# Reshaping a minibinder against a PilZ domain protein

Target, a PilZ domain protein from unclassified Candidatus Hydrogenedentes: MSGYREKRGQIRSVVPMRVEVRLESGVLVEGRAANISMNGLFFLTEFSLPLGCGVRVYLTHEDRPNEHIVCSGKVSRLGDWGIAIAFDQINPAHMEILYRYIRYNGASASR

Starting minibinder, 65 residues: RVERVIEALEEQGYRVEEVIERGNIIILVVVDEKRGRRIRVKYIKDADMEAVVELVRRAFRRRAQ

Predicted structure:
């Protein structure tokens, strides 16, 4: 039933990304990404942050610890188990890395 | 200063169990003994102390539900 549809390219996969966000106040909040796209992410954390606050986002794929993605964003939603961040700016080199992670996990995570 | 943050957290009724300093980053293991919970709060050395304390308060309140 559900397994067949994973080949259609519409599936979402878990990208094993570690997330750290940094506020101007100097606090740091980290967690694991529950989902990620080119426009933002939702990550799991016990902490909450004010809606709309600006953050700097540091992303690292757990299987590629030498590749780092740094971008800016804002807290866009607060969930029961985590925080949604909407990205503002990602430089082209880091955007390319992120795109590869999303594309490969989506294509390869058919099950 | 880390000492001021620790004092502020203790004034709120929390206990700081461990302090880890890695360059410009501070990690505190903070215990809420009333609820038997602990969290690891992370911040840069020159962080706004009130923001650190508030982050801790929010985290403990959130999980108390």
């Amino acid at each position: 039933m559900s397994g067949y549809r994973e080949k259609r390219g519409q599936i979402r996969s878990v990208v094993p990304m570690r997330v750290e966000v940094r506020l101007e106040s100097g606090v740091l909040v980290e967690g694991r990404a529950a989902n990620i796209s080119m426009n933002g992410l939702f990550f799991l954390t016990e902490f909450s942050l004010p809606l709309g606050c600006g953050v700097r986002v540091y992303l690292t794929h757990e299987d590629r610890p030498n590749e780092h993605i740094v971008c800016s964003g804002k807290v866009s939603r607060l969930g029961d188990w985590g925080i949604a961040i909407a990205f503002d700016q990602i430089n082209p080199a880091h955007m390319e890395i992120l795109y590869r992670y999303i594309r490969y996990n989506g294509a390869s995570a058919s099950r | 200063r880390v000492e001021r943050v620790i004092e502020a957290l203790e004034e709120q009724g929390y206990r700081v169990e461990e302090v880890i300093e890695r360059g410009n980053i501070i990690i505190l293991v903070v215990v809420d003994e009333k609820r038997g919970r602990r969290i690891r709060v992370k911040y840069i050395k020159d962080a706004d102390m009130e923001a650190v304390v508030e982050l801790v308060r929010r985290a403990f309140r959130r999980r108390a539900q």

The site comprised an exposed target strand, Gly26 to Glu30, the preceding Ser25, and loops around Phe47 and Asp80. The binder's fourth strand paired with the target strand through backbone hydrogen bonds, while its second helix covered target Val27, Val29 and Phe47. Every structure here was predicted, and every verdict on binding was computed from those structures, not measured.

Each design added swaps to the best design so far and was compared with it.

## K42M/A47L/L55R

K42M/A47L/L55R gave a far poorer predicted binder, with no reliable pose. Binder Lys42 had formed salt bridges with target Glu20 and Glu30, which methionine cannot make. Leu47 added bulk beside target Gly26, and Arg55 brought charge to a hydrophobic patch.

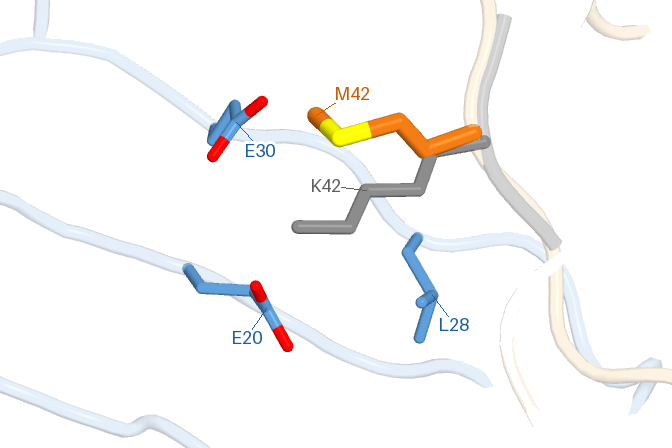
K42M on the earlier pose near target Glu20, Leu28 and Glu30, with the old side chain gray, the new one orange and target residues blue. The close-ups each come from a single predicted structure, whose polar contacts are dashed; the text follows the consensus of the predictions, so the two can differ.

## Y43E/A51E/L55N

With Y43E/A51E/L55N, binding was much less likely, by the model, and the complex was uncertain. Binder Tyr43 and Ala51 had only grazed the target, but Leu55 had covered its Val27, Val29 and Phe47. Three polar replacements probably suited this greasy surface badly.

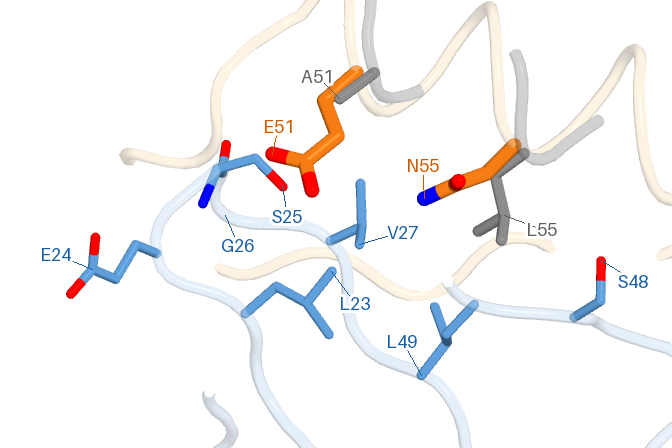
L55N and A51E on the earlier pose, near target Ser25, Val27 and Leu49.

## K42R/D48N/R62V

K42R/D48N/R62V left predicted binding about level and was not kept. Binder Arg42 retained the backbone bond to target Leu28 and the bridge to Glu30, though not Glu20. Asn48 still bonded to target Ser25. Val62 made no steady contact, suggesting that Arg62's hydrogen bonds to the target loops were dispensable here.

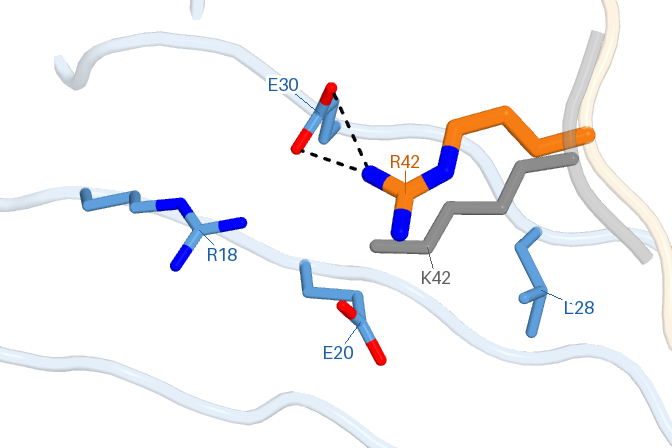
K42R beside target Glu20, Leu28 and Glu30.

## V52Q/R58Q/R62Y

The model rated V52Q/R58Q/R62Y far less likely to bind and could not place it confidently. Binder Val52 and Arg58 had touched the target only lightly, and Arg62 had just proved replaceable, so lost contacts explained little. Glutamine at 52 may have disturbed the helix's hydrophobic packing.

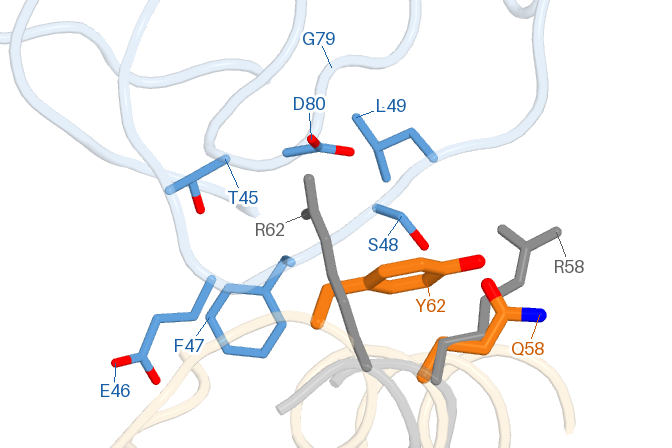
R62Y and R58Q on the earlier pose, near target Phe47, Ser48 and Asp80.

## I25L/K42M/A47V

I25L/K42M/A47V was a much poorer predicted binder, lacking a dependable pose. Binder Ile25 and Lys42 had both rested against target Leu28, and Ala47 against Gly26. The swaps reshaped that packing and again removed the positive charge facing the target's glutamates.

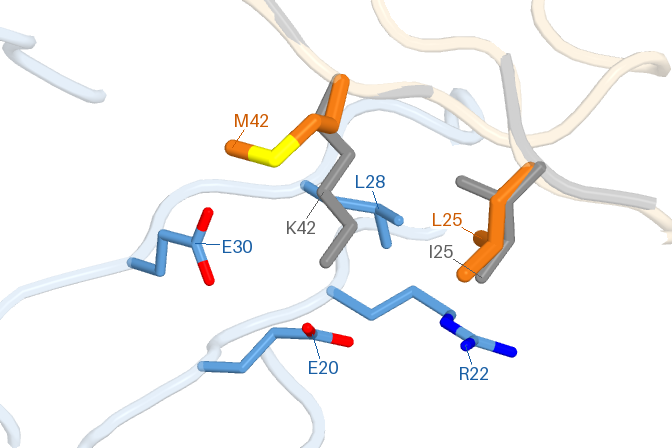
K42M and I25L on the earlier pose, near target Glu20, Leu28 and Glu30.

## I25F/I44K/L55Y

Predicted binding fell sharply with I25F/I44K/L55Y, and no trustworthy complex emerged. Binder Ile25 and Ile44 had shared target Leu28, where an aromatic ring and a charge now arrived. Tyr55 may also have been too large for leucine's place beside target Val27 and Phe47.

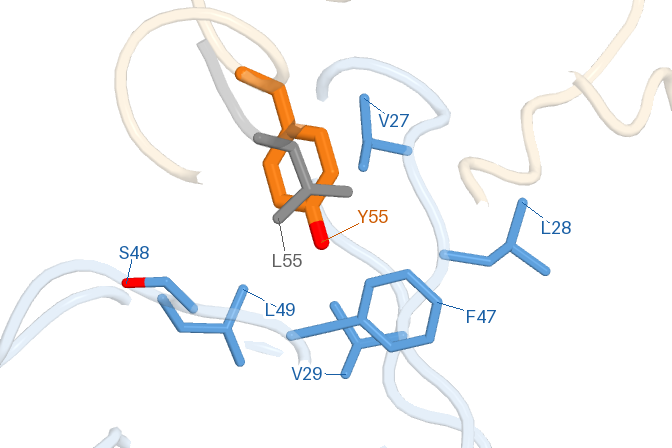
L55Y near target Val27, Val29 and Phe47.

## Y43F/I44L/L55H

Y43F/I44L/L55H was more likely to bind, by the model, and became the best design so far. Binder Phe43 remained peripheral, while Leu44 preserved the backbone bond to target Gly26 and the packing on Leu28. His55 lay against target Val27 and Phe47 but no longer Val29.

Binder Val41 gained contact with target Phe47, and Arg58 with Pro50, although Lys42 lost its bridge to Glu20. The compact histidine ring may have let the helix settle differently, but no swap was tested alone.

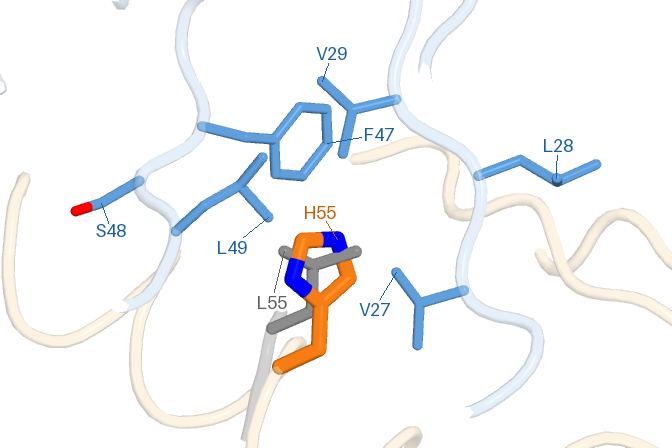
L55H near target Val27, Val29 and Phe47.

## I39V/K42A/A47Q

I39V/K42A/A47Q made a far poorer predicted binder, whose position was unresolved. Binder Ile39 had only brushed target Phe47, and Ala47 had sat against Gly26. Shortening Lys42 to alanine seemed the larger loss, since its chain had covered target Leu28 and reached Glu30.

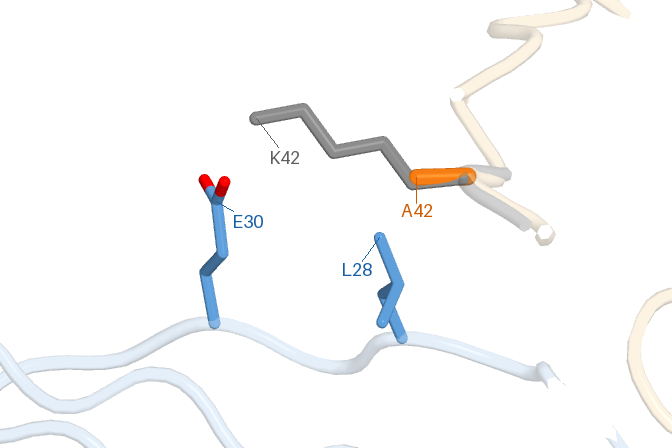
K42A on the earlier pose, beside target Leu28 and Glu30.

## I25Y/R62N/R63Y

By the model, I25Y/R62N/R63Y was much less likely to bind, with no settled pose. Binder Arg62 had bonded to the backbone of target Phe47, Gly79 and Asp80, and Arg63 had paired with Glu46. Both charges went, while Tyr25 added bulk beside target Leu28.

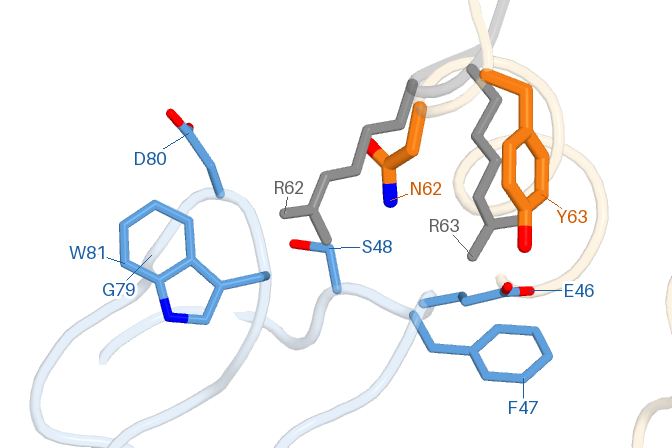
R62N and R63Y on the earlier pose, near target Glu46, Phe47 and Asp80.

## I25V/F43I/R58W

I25V/F43I/R58W proved a much poorer predicted binder. Binder Val25 still met target Leu28, Ile43 gained packing on Val27, and Trp58 spread across Ser48, Leu49 and Pro50. However, binder Val41 and His55 both lost target Phe47. Other new contacts, including binder Arg40 on that ring, apparently did not compensate.

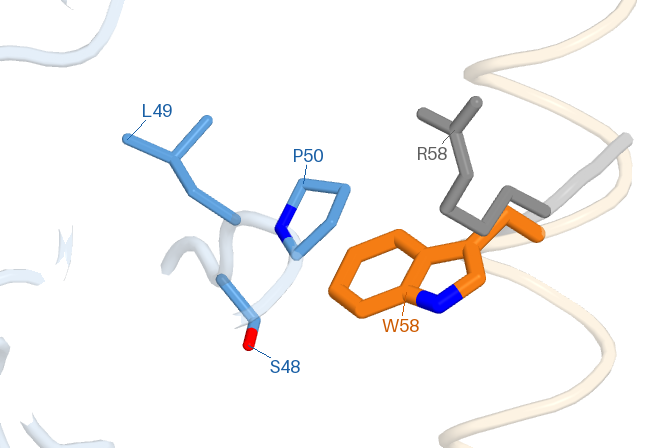
R58W near target Ser48, Leu49 and Pro50, with the old binder laid onto the new pose.

## K42H/A47S/D48S

K42H/A47S/D48S greatly lowered the modelled chance of binding and left the pose in doubt. Histidine is shorter than binder Lys42 and mostly neutral, so probably a weaker partner for target Glu30. The serines altered the binder loop that had met target Ser25 and Gly26.

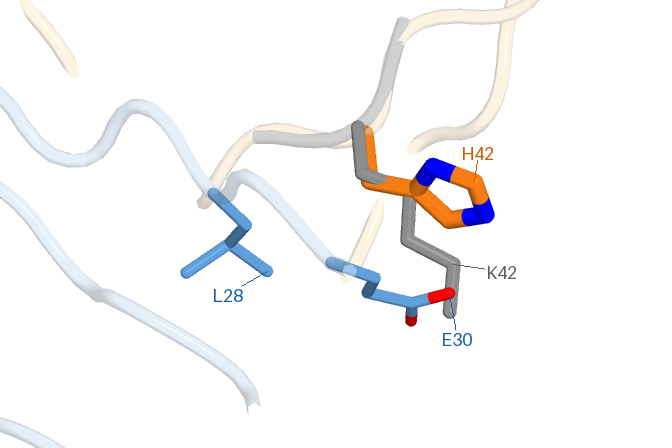
K42H on the earlier pose, beside target Leu28 and Glu30.

## K42E/D48A/V52I

The model found K42E/D48A/V52I far less likely to bind and offered no convincing complex. Binder Glu42 would face target Glu30, plausibly turning attraction into repulsion. Ala48 also trimmed a side chain that had touched target Ser25, and Ile52 enlarged one near Val27.

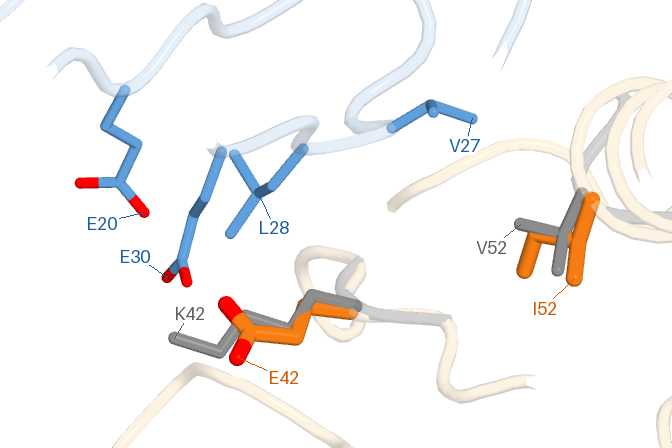
K42E and V52I on the earlier pose, near target Val27, Leu28 and Glu30.

## R40F/K42L/L44N

R40F/K42L/L44N yielded a far poorer predicted binder without a clear pose. Binder Arg40 had scarcely reached target Phe47, but Lys42 and Leu44 had anchored the strand pairing. Leu42 could not form a salt bridge, and Asn44 offered target Leu28 a polar partner.

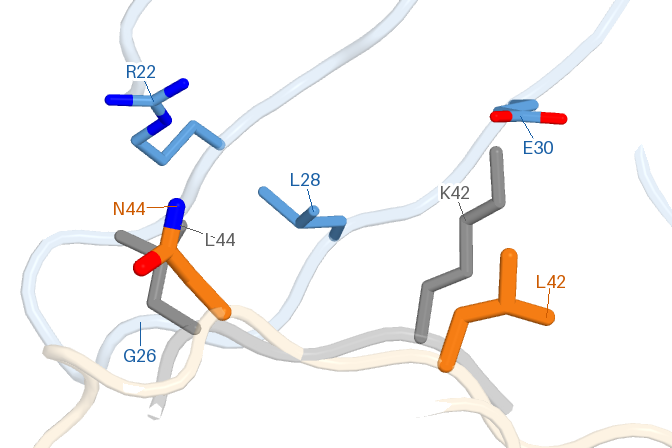
K42L and L44N on the earlier pose, near target Gly26, Leu28 and Glu30.

## I39R/V52N/R63K

Binding became much less likely, by the model, with I39R/V52N/R63K, which could not be placed reliably. Binder Lys63 kept the charge that had paired with target Glu46, and Ile39 and Val52 had been marginal contacts. The contacts left this unexplained, though replacing two hydrophobic residues might have unsettled the binder's fold.

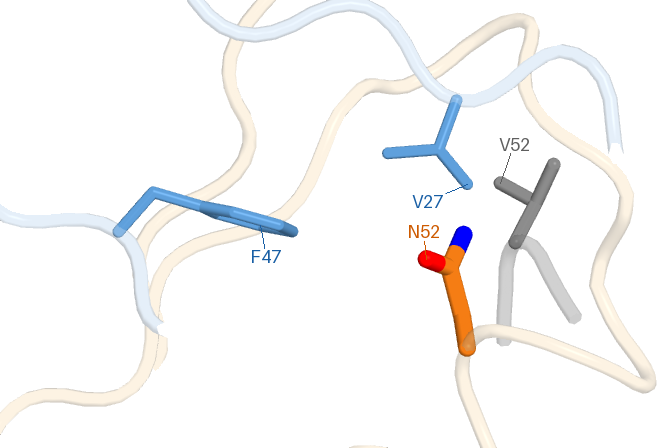
V52N near target Val27 and Phe47.

## I25M/K42V/L44E

I25M/K42V/L44E was much poorer as a predicted binder, and its pose was unreliable. All three binder positions had packed against target Leu28. Flexible methionine, short valine and charged glutamate probably made an ill-fitting cradle for it, and the bridge to target Glu30 was no longer possible.

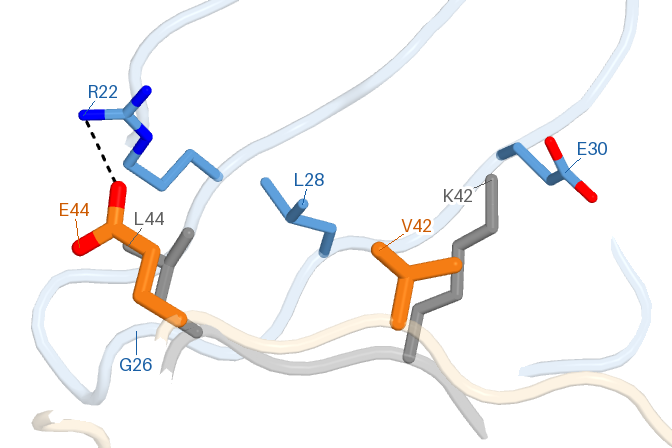
K42V and L44E near target Gly26, Leu28 and Glu30.

## L44N/D48Q/R58Y

For L44N/D48Q/R58Y, predicted binding dropped steeply and the docking was uncertain. Asn44 again removed hydrophobic cover from target Leu28. Gln48 lengthened a side chain beside target Ser25, while Tyr58 put a rigid ring where flexible arginine had followed Ser48 and Pro50.

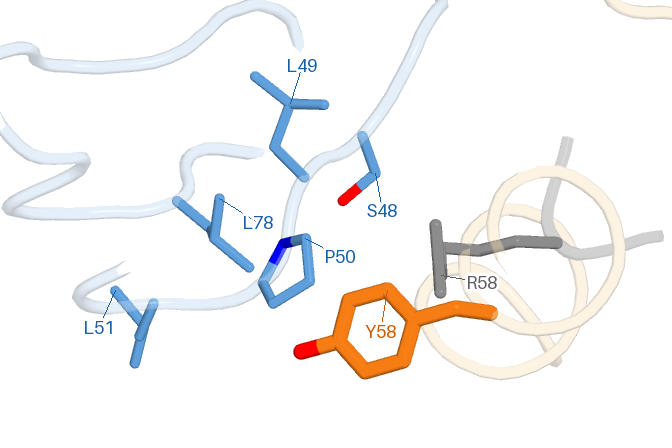
R58Y near target Ser48, Leu49 and Pro50.

## I20V/I27T/V41P

I20V/I27T/V41P produced a better predicted binder and took over as the best design so far. Binder positions 20 and 27 had no steady target contact before or after, and Pro41 packed on target Phe47 as valine had. The salt bridges from binder Lys42 to target Glu30 and from Arg63 to Glu46 disappeared.

These contacts did not explain the gain. Proline restricts the backbone and may have steadied the loop entering the paired strand, but the other swaps could have contributed.

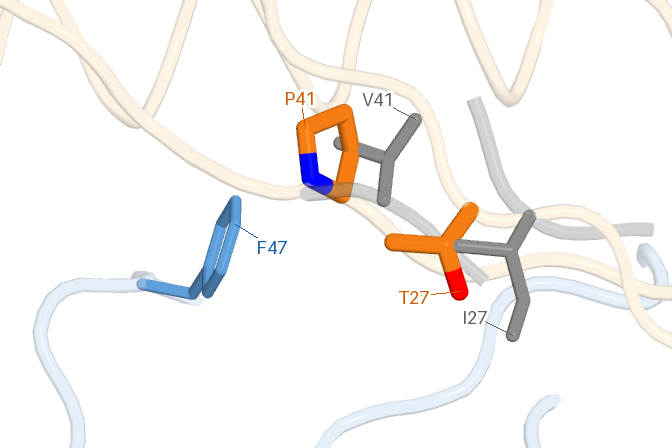
V41P and I27T, with target Phe47.

## L44I/A47V/R62K

L44I/A47V/R62K was about as likely to bind, by the model, and was not carried forward. Binder Ile44 and Val47 kept their predecessors' contacts. Lys62 bonded to the backbone of target Thr45 and Phe47 instead of Gly79 and Asp80, and Lys42 regained its bridge to Glu30. Since Val47 was tolerated here, it was a less likely culprit in I25L/K42M/A47V.

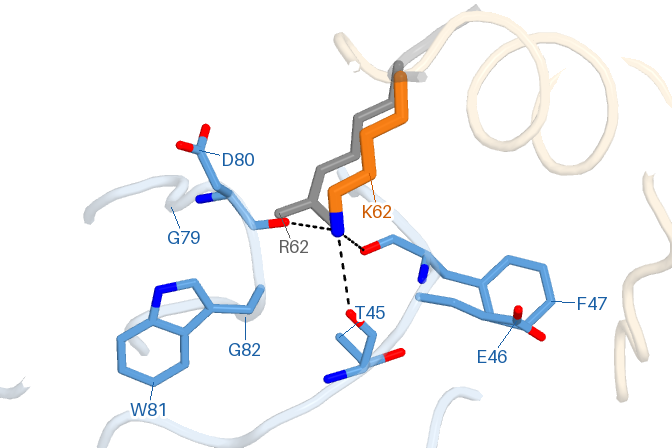
R62K near target Thr45, Phe47, Gly79 and Asp80.

## I39Y/P41F/H55E

With I39Y/P41F/H55E, the result was a far poorer predicted binder. Binder Phe41 touched target Val27 and Phe47, but Tyr39 and Glu55 both left Phe47, the glutamate now meeting Leu23, Ser25 and Val27. Binder Leu44 lost target Leu28, Ala47 lost Gly26, and Asp48 lost its backbone bond to Ser25. Salt bridges gained with target Glu30 and Glu46 apparently could not offset this loosened edge.

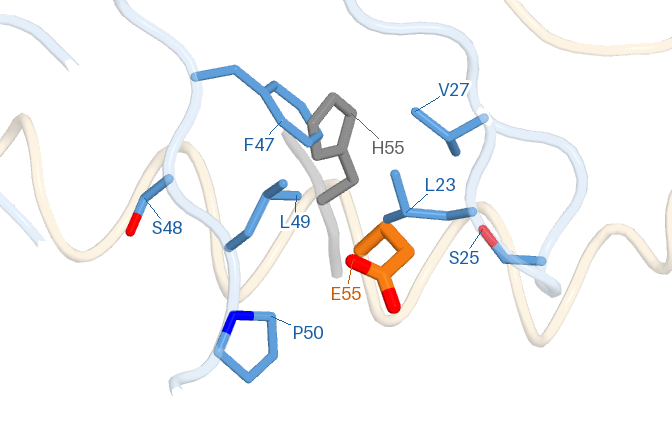
H55E near target Leu23, Ser25, Val27 and Phe47.

## The resulting design

The best design overall combined Y43F/I44L/L55H with I20V/I27T/V41P. It was a better predicted binder than the start, with a confidently modelled interface.

Final sequence: RVERVIEALEEQGYRVEEVVERGNIITLVVVDEKRGRRIRPKFLKDADMEAVVEHVRRAFRRRAQ

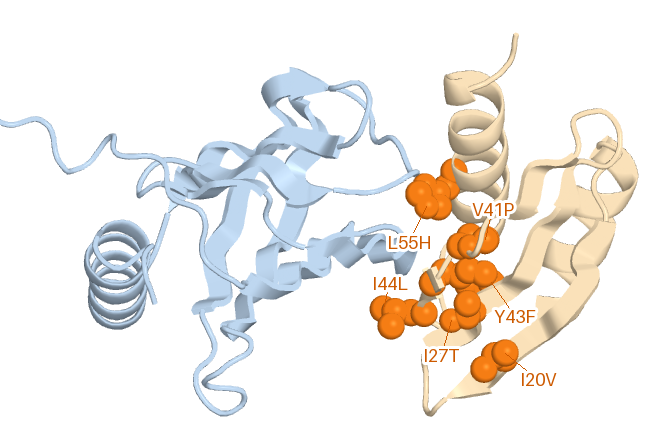
The whole final complex, target pale blue and binder pale orange, with side chains that differ from the start as orange spheres.

## What this target wants from a binder

The predictions favored an intact strand pairing, with binder positions 42, 44 and 48 bonding to the backbone of target Leu28, Gly26 and Ser25. Around target Leu28, they favored Ile25, leucine or isoleucine at 44, and lysine or arginine at 42. The Glu30 salt bridge came and went, so a long, positive side chain may have mattered more than a fixed ion pair. The binder loop accepted alanine or valine at 47 and aspartate or asparagine at 48.

Target Phe47 was best covered by compact residues: binder Ile39, Pro41, His55 and Ala59. Arg58 lay along target Ser48 to Pro50, and Arg63 rested on Trp81. Position 62 was more forgiving, accepting arginine, lysine or valine.

The predictions disfavored designs that removed the positive charge at 42, made 44 or 52 polar, replaced Ile25 or Arg58, or put arginine, glutamate, asparagine or tyrosine at 55. Because swaps always came in groups, these patterns were inferences, and extra contacts alone did not make a better predicted binder.